The binder covered a largely helical face of a bacterial four-helix bundle protein, where exposed leucines, an isoleucine and aromatic side chains lay among charged and polar groups. The starting design was a 78-residue minibinder that laid two helices across this surface.

Target sequence: MVGSYERLEVWERAHALALRIYAVTRNFPRAELYGLVSQLRRAAVGVPTNIAEGQSRASRKDYLRFCFIARGSLSELTYLLRLARDLGYVSVEDYTSAVEECDRVGRMLNGLMNYLGKSQVARV

Starting binder: DDDDDDDDDDEREARLDALMAKLYAKIDEHMQFLRRSEREHDRGGGASKEDVAAFLAENQRFNAEIDKDEAEIDAVLD

Predicted starting complex, target first:
């Protein structure tokens, strides 16, 4: 099942993904600073911060709640990256690399949520 | 026996469940918005500067509502 190593890995990858988004958006036009850039960065940071918040809670129910929030941020990030590529701000190579990592983090997050949900259901 | 502490804990948990359900509904609504935007984009729509600005404005409104709902939950969890 999901162990402490896998929980740490999803956080670490989410954190690295957030750093990548900051790097990718560094040279976006200044006109995008308070719209697309801020929303990209918020979505990217929302993934690891909500995973970490969930890990800090005592109950699996609360942990699952924060994982759900993190998954929402990840989905938002994935669409915003597509928009940034289509606007010409992100190369196809950088887009493809970032989305592959979004997909990997998403699969790991879904696995964690399934583990937490099965444990929650089993205890009812 | 059935003392007030048990009733207070049940009421607090029910309050948390209600707030979380509200947050889940908002996040689900946000996800549906993103999926609709993605389908429109797949059909070649939504690419004009006006369409992008409208998307970002609406997406920002979802983010603000989610932040508000999260703050309400945080206040109860403390």
């Amino acid at each position: 099942m999901v162990g402490s190593y896998e929980r740490l890995e999803v956080w670490e990858r989410a954190h690295a993904l957030a750093l990548r988004i900051y790097a990718v958006t560094r040279n976006f036009p200044r006109a995008e600073l308070y719209g697309l850039v801020s929303q990209l960065r918020r979505a990217a940071v929302g993934v690891p911060t909500n995973i970490a918040e969930g890990q800090s809670r005592a109950s699996r129910k609360d942990y699952l709640r924060f994982c759900f929030i993190a998954r929402g941020s990840l989905s938002e990030l994935t669409y915003l990256l597509r928009l940034a590529r289509d606007l010409g701000y992100v190369s196809v190579e950088d887009y493809t690399s970032a989305v592959e990592e979004c997909d990997r983090v998403g699969r790991m997050l879904n696995g964690l949520m399934n583990y937490l949900g099965k444990s929650q259901v089993a205890r009812v | 026996d059935d003392d007030d502490d048990d009733d207070d804990d049940d009421e607090r948990e029910a309050r948390l469940d209600a707030l979380m359900a509200k947050l889940y509904a908002k996040i689900d609504e946000h996800m549906q918005f993103l999926r609709r935007s993605e389908r429109e984009h797949d059909r070649g729509g939504g690419a004009s500067k006006e369409d992008v600005a409208a998307f970002l404005a609406e997406n920002q409104r979802f983010n603000a509502e989610i932040d508000k709902d999260e703050a309400e939950i945080d206040a109860v969890l403390d």

All structures and outcomes described here were predicted by modelling, and none was checked in the laboratory. Each candidate was made from the running best and compared with it.

## Candidate 1

The substitution was N to R at position 59, in the binder's second helix, where asparagine hydrogen-bonded to target Q39 and E76. Computed binding went down sharply. The arginine kept the Q39 bond and formed a salt bridge with E76, but lay close to target R42. Repulsion between these positive charges probably outweighed the new pairing.

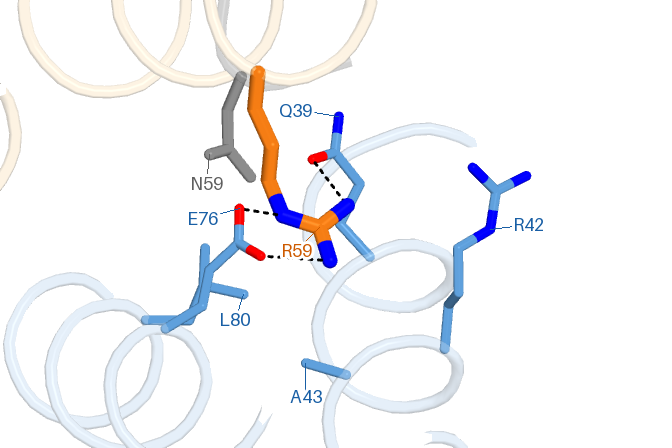
N to R at position 59 near target Q39, R42 and E76, with the old side chain gray, the new one orange and target residues blue. These views use one predicted model apiece and draw its polar contacts as dashes; the description keeps to bonds found in a majority of the models.

## Candidate 2

Binder L56, which packed on target L36 and made a backbone hydrogen bond with Q39, was changed to N. The candidate underperformed in silico. Asparagine hydrogen-bonded to Q39 but gave up the L36 contact, suggesting that hydrophobic packing mattered here.

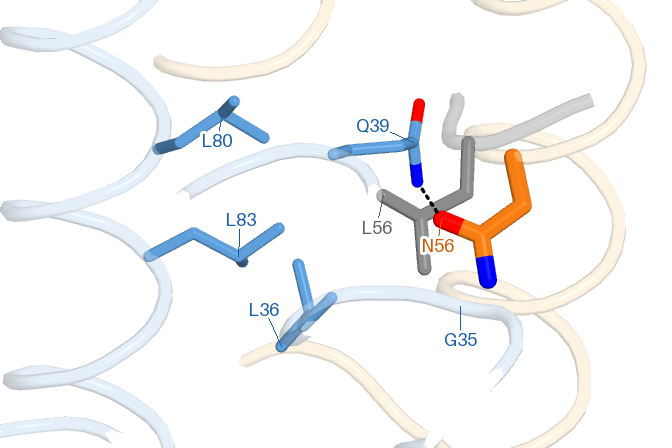
L to N at position 56, beside target L36 and Q39.

## Candidate 3

This candidate combined D to E at position 42, F to Y at position 55 and L to M at position 56. The original residues had, respectively, paired with target R82, packed on Y79, L80 and L83, and contacted L36 and Q39. Predicted affinity was lower. The replacements kept similar partners, with methionine also reaching L80, but binder H41 lost its contacts with target R82 and D86. No single substitution could be blamed.

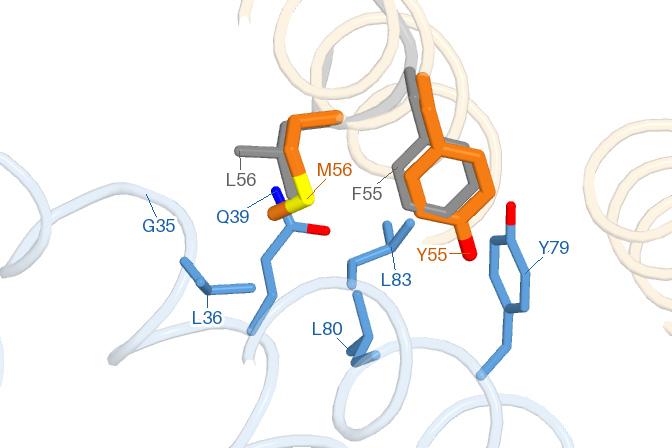
L to M at position 56 and F to Y at position 55, with target L36, Q39, Y79, L80 and L83.

## Candidate 4

In the first helix, E to I at position 38 replaced a glutamate that packed on target Y79 and formed a salt bridge with R82. Computed binding was essentially unchanged, and the starting design was retained. Isoleucine still packed on Y79, so the salt bridge appeared dispensable.

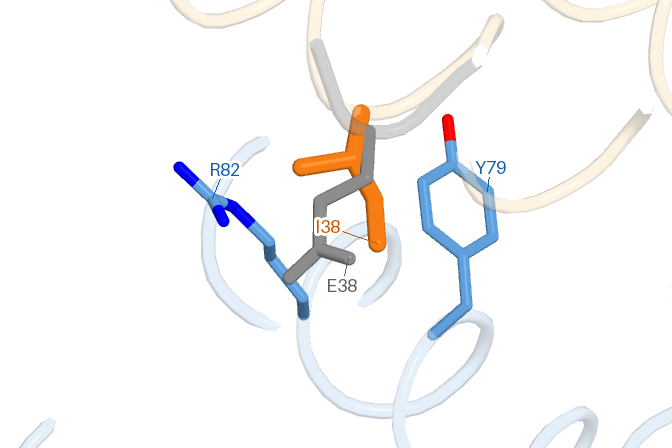
E to I at position 38, near target Y79 and R82.

## Candidate 5

The substitutions were L to I at position 34, L to Y at position 56 and E to V at position 70. Binder L34 had packed on target E76 and L56 on L36, while E70 only grazed N50 and I69. Together they were expected to reduce affinity greatly. The isoleucine and valine made only marginal contact, whereas tyrosine packed on target G35, L36 and Q39 and hydrogen-bonded to E32. Weaker packing at position 34 or excess bulk at 56 may have contributed.

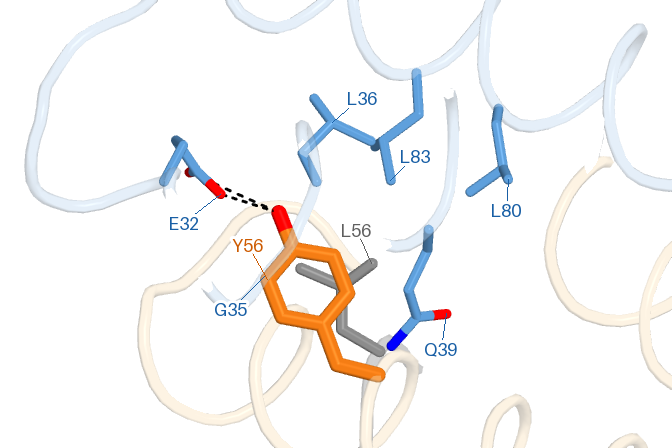
L to Y at position 56, among target E32, G35, L36 and Q39.

## Candidate 6

Here L to G at position 34 accompanied V to Q at position 52 and F to Y at position 55. The leucine had touched target E76, the valine L83 and L87, and the phenylalanine Y79, L80 and L83. The candidate underperformed severely in silico and could not be placed reliably on the target. Glycine tends to destabilize helices, and the other substitutions brought polar groups to a leucine-rich patch; any of them could have been responsible.

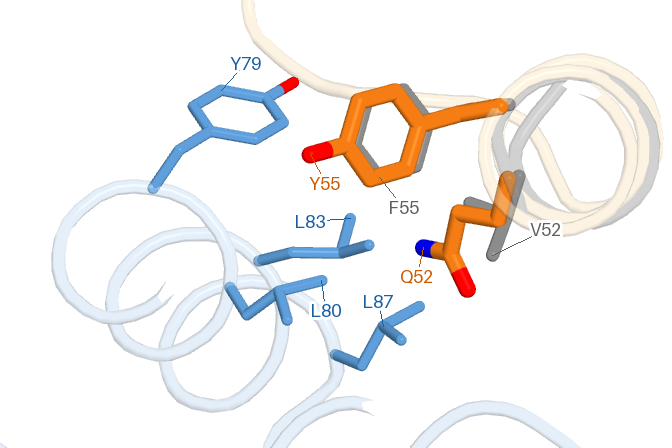
F to Y at position 55 and V to Q at position 52, overlaid on the earlier pose beside target Y79, L80, L83 and L87.

## Candidate 7

D to T at position 17 replaced a first-helix aspartate that formed salt bridges with target K61 and R65. Computed binding went down. Threonine made no persistent target contact, consistent with this basic patch favoring a negative charge.

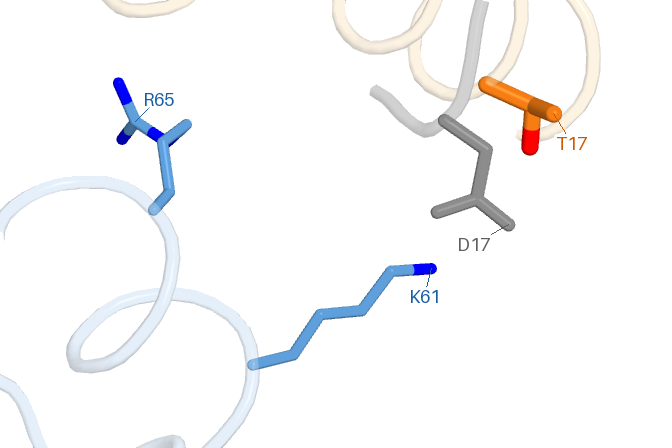
D to T at position 17, opposite target K61 and R65.

## Candidate 8

Another aspartate, paired with target R82, was altered by D to T at position 42. Predicted affinity stayed about level, leaving the starting design as the running best. Threonine hydrogen-bonded to R82, which apparently sufficed in place of the salt bridge.

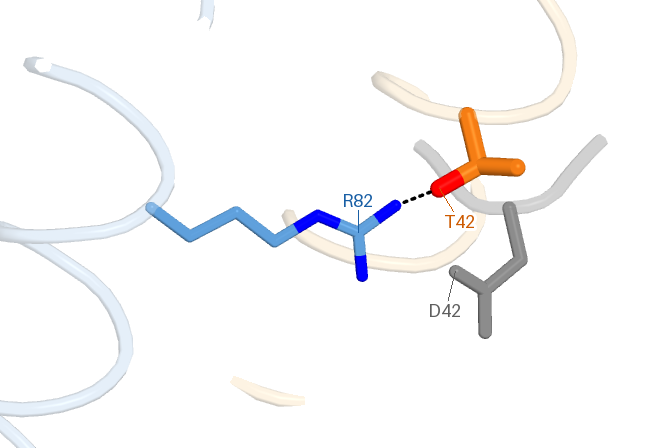
D to T at position 42, next to target R82.

## Candidate 9

The substitution H to V at position 30 replaced a first-helix histidine that packed on target E76. This candidate outperformed the starting design in silico and became the running best. Valine had no lasting target contact itself, but binder L34 gained packing on target S75, and binder S37 and A47 gained backbone hydrogen bonds with target Y79 and D86, respectively. The smaller side chain may have let the helix settle more favorably.

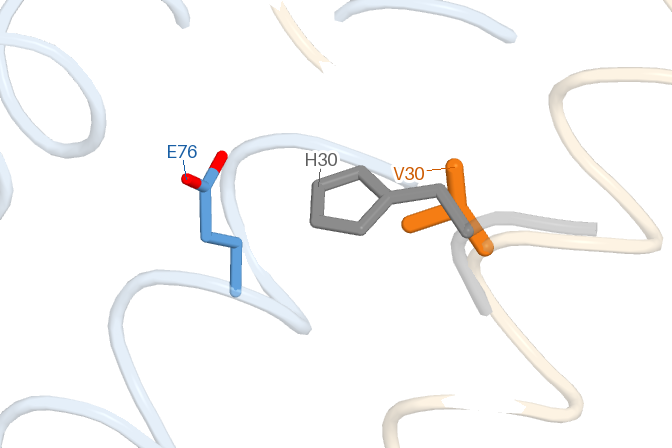
H to V at position 30, near target E76.

## Candidate 10

With V30 carried forward, this candidate added Y to W at position 24, D to E at position 42 and F to L at position 55. The original residues had contacted target F68, R82 and the Y79/L80/L83 patch, respectively. Predicted affinity was far lower, and no dependable binding arrangement emerged. Crowding by tryptophan or loss of the phenylalanine ring was a plausible cause, but neither was isolated.

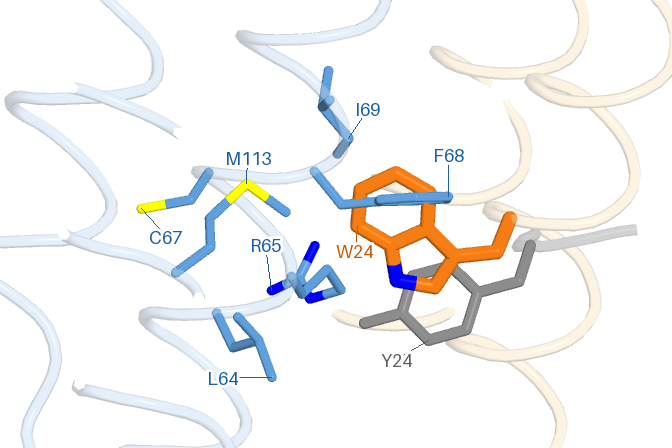
Y to W at position 24, overlaid on the earlier pose near target R65, F68 and I69.

## Candidate 11

Binder L23, packed against target R65 and I69, was changed to F. Computed binding fell steeply, and the binder's position became uncertain. Although also hydrophobic, the rigid ring may have been too large for the space leucine filled.

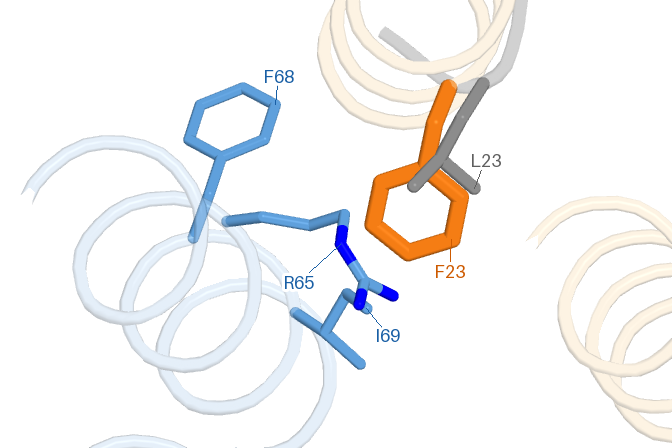
L to F at position 23, overlaid on the earlier pose with target R65, F68 and I69.

## Candidate 12

The substitutions were I to R at position 27, N to L at position 63 and D to I at position 74. Binder I27 had packed on target F68 and I69, N63 had touched R42 and hydrogen-bonded to E76, and D74 had paired with R57 and R65. The combination was expected to reduce affinity. The binder shifted: its new arginine hydrogen-bonded to the backbone of target G72, the leucine packed on Q39 and R42, and the isoleucine on F66. These contacts seemingly did not make up for the lost hydrophobic packing and polar pairings.

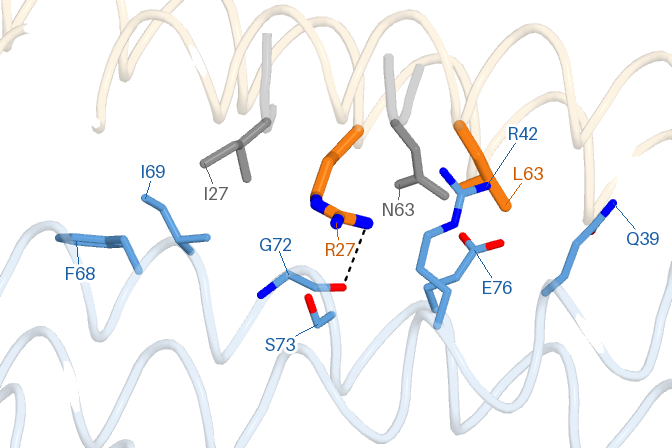
N to L at position 63 and I to R at position 27, with target Q39, R42, F68, I69, G72 and E76.

## Candidate 13

L to Y at position 56 was now made alone, replacing a leucine that touched target G35, L36 and Q39. The candidate underperformed heavily in silico, with no reliable placement. Alongside the asparagine result, this suggested a site suited to a medium-sized hydrophobic side chain.

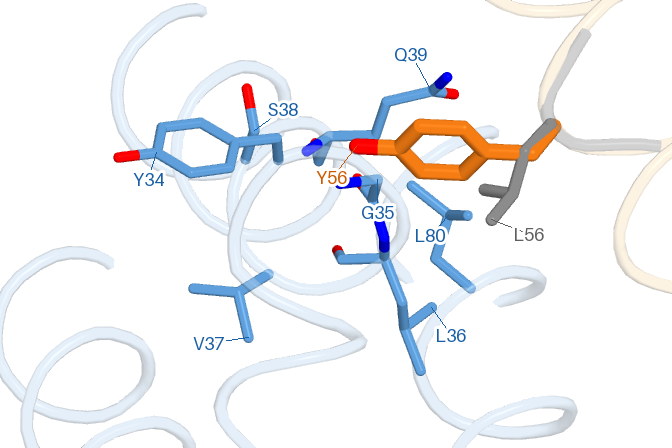
L to Y at position 56, overlaid on the earlier pose near target G35, L36 and Q39.

## Candidate 14

Y to G at position 24, L to N at position 34 and S to I at position 37 all lay in the first helix. The tyrosine had contacted target F68, the leucine S75, E76 and Y79, and the serine Y79. Predicted affinity was much lower, and the modelled complex was unreliable. Lost packing, a weakened helix or added bulk against Y79 could each have contributed.

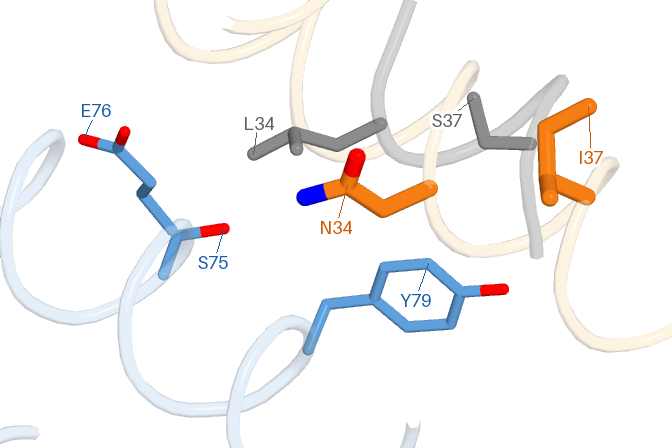
L to N at position 34 and S to I at position 37, beside target S75, E76 and Y79.

## Candidate 15

S to Y at position 37 replaced the serine that packed on target Y79 and made a backbone hydrogen bond with it. Computed binding dropped markedly, and no convincing bound arrangement was found. The helix probably passed too close to Y79 to accommodate a large side chain.

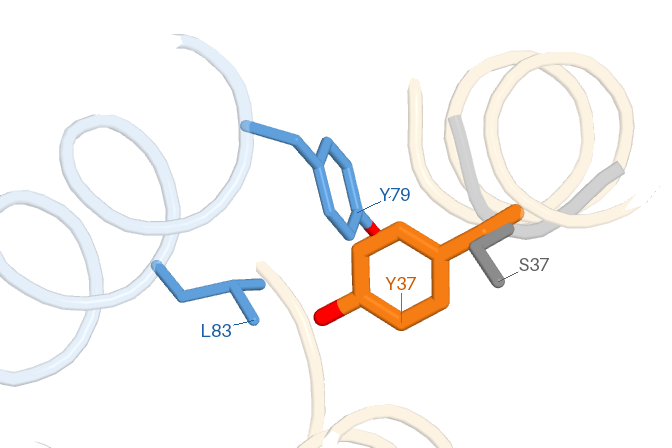
S to Y at position 37, overlaid on the earlier pose with target Y79 and L83.

## Candidate 16

The substitutions were M to Y at position 20, Y to F at position 24 and S to A at position 37. The original residues had contacted target K61 and R65, F68, and Y79, respectively. Together they were expected to enhance affinity, and all were kept. Binder Y20 packed on target R65, F24 on R65, F68 and I69, and A37 preserved the Y79 contacts. Broader packing by phenylalanine and alanine's helix preference may have helped, although the contributions were not separated.

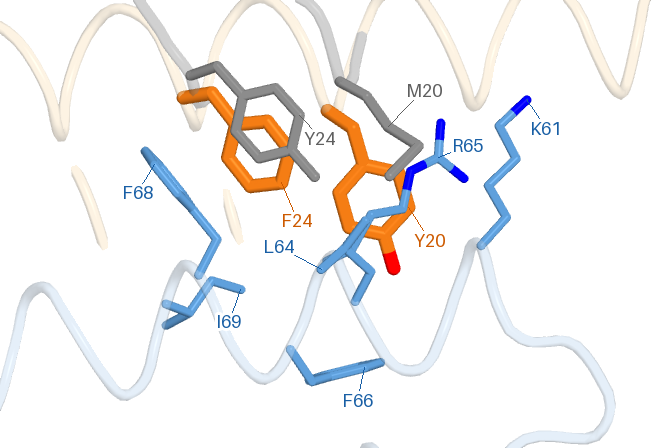
Y to F at position 24 and M to Y at position 20, near target K61, R65, F68 and I69.

## The resulting design

Candidate 16 was the best overall, carrying Y20, F24, V30 and A37. Its interface was modelled with confidence, and its predicted affinity was far higher than that of the starting design.

Final binder: DDDDDDDDDDEREARLDALYAKLFAKIDEVMQFLRRAEREHDRGGGASKEDVAAFLAENQRFNAEIDKDEAEIDAVLD

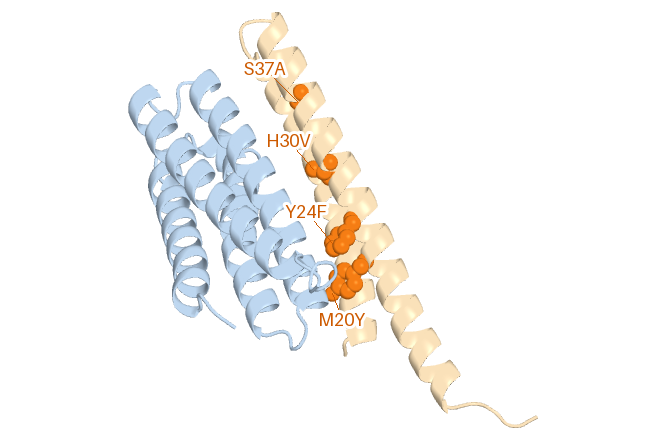
The whole final complex, with the target pale blue, the binder pale orange and side chains that differed from the start as orange spheres.

The predictions favored hydrophobic coverage of two target patches. Binder L23, F24 and I27 covered the region around target F68 and I69, while binder V52, F55 and L56 covered target L36, Y79, L80, L83 and L87, with binder L34 also resting on Y79. Size mattered: leucine was preferred to the aromatic rings tried at binder positions 23 and 56, valine to histidine at 30, and a small side chain at 37.

Among polar contacts, the predictions favored an acid at binder position 17, facing target K61 and R65, and asparagine at 59, bridging target Q39 and E76. The salt bridges from binder positions 38 and 42 to target R82 were individually replaceable. The changes to avoid were a positive charge beside target R42, loss of hydrophobic packing on L36, and added bulk where the binder lay close against Y79.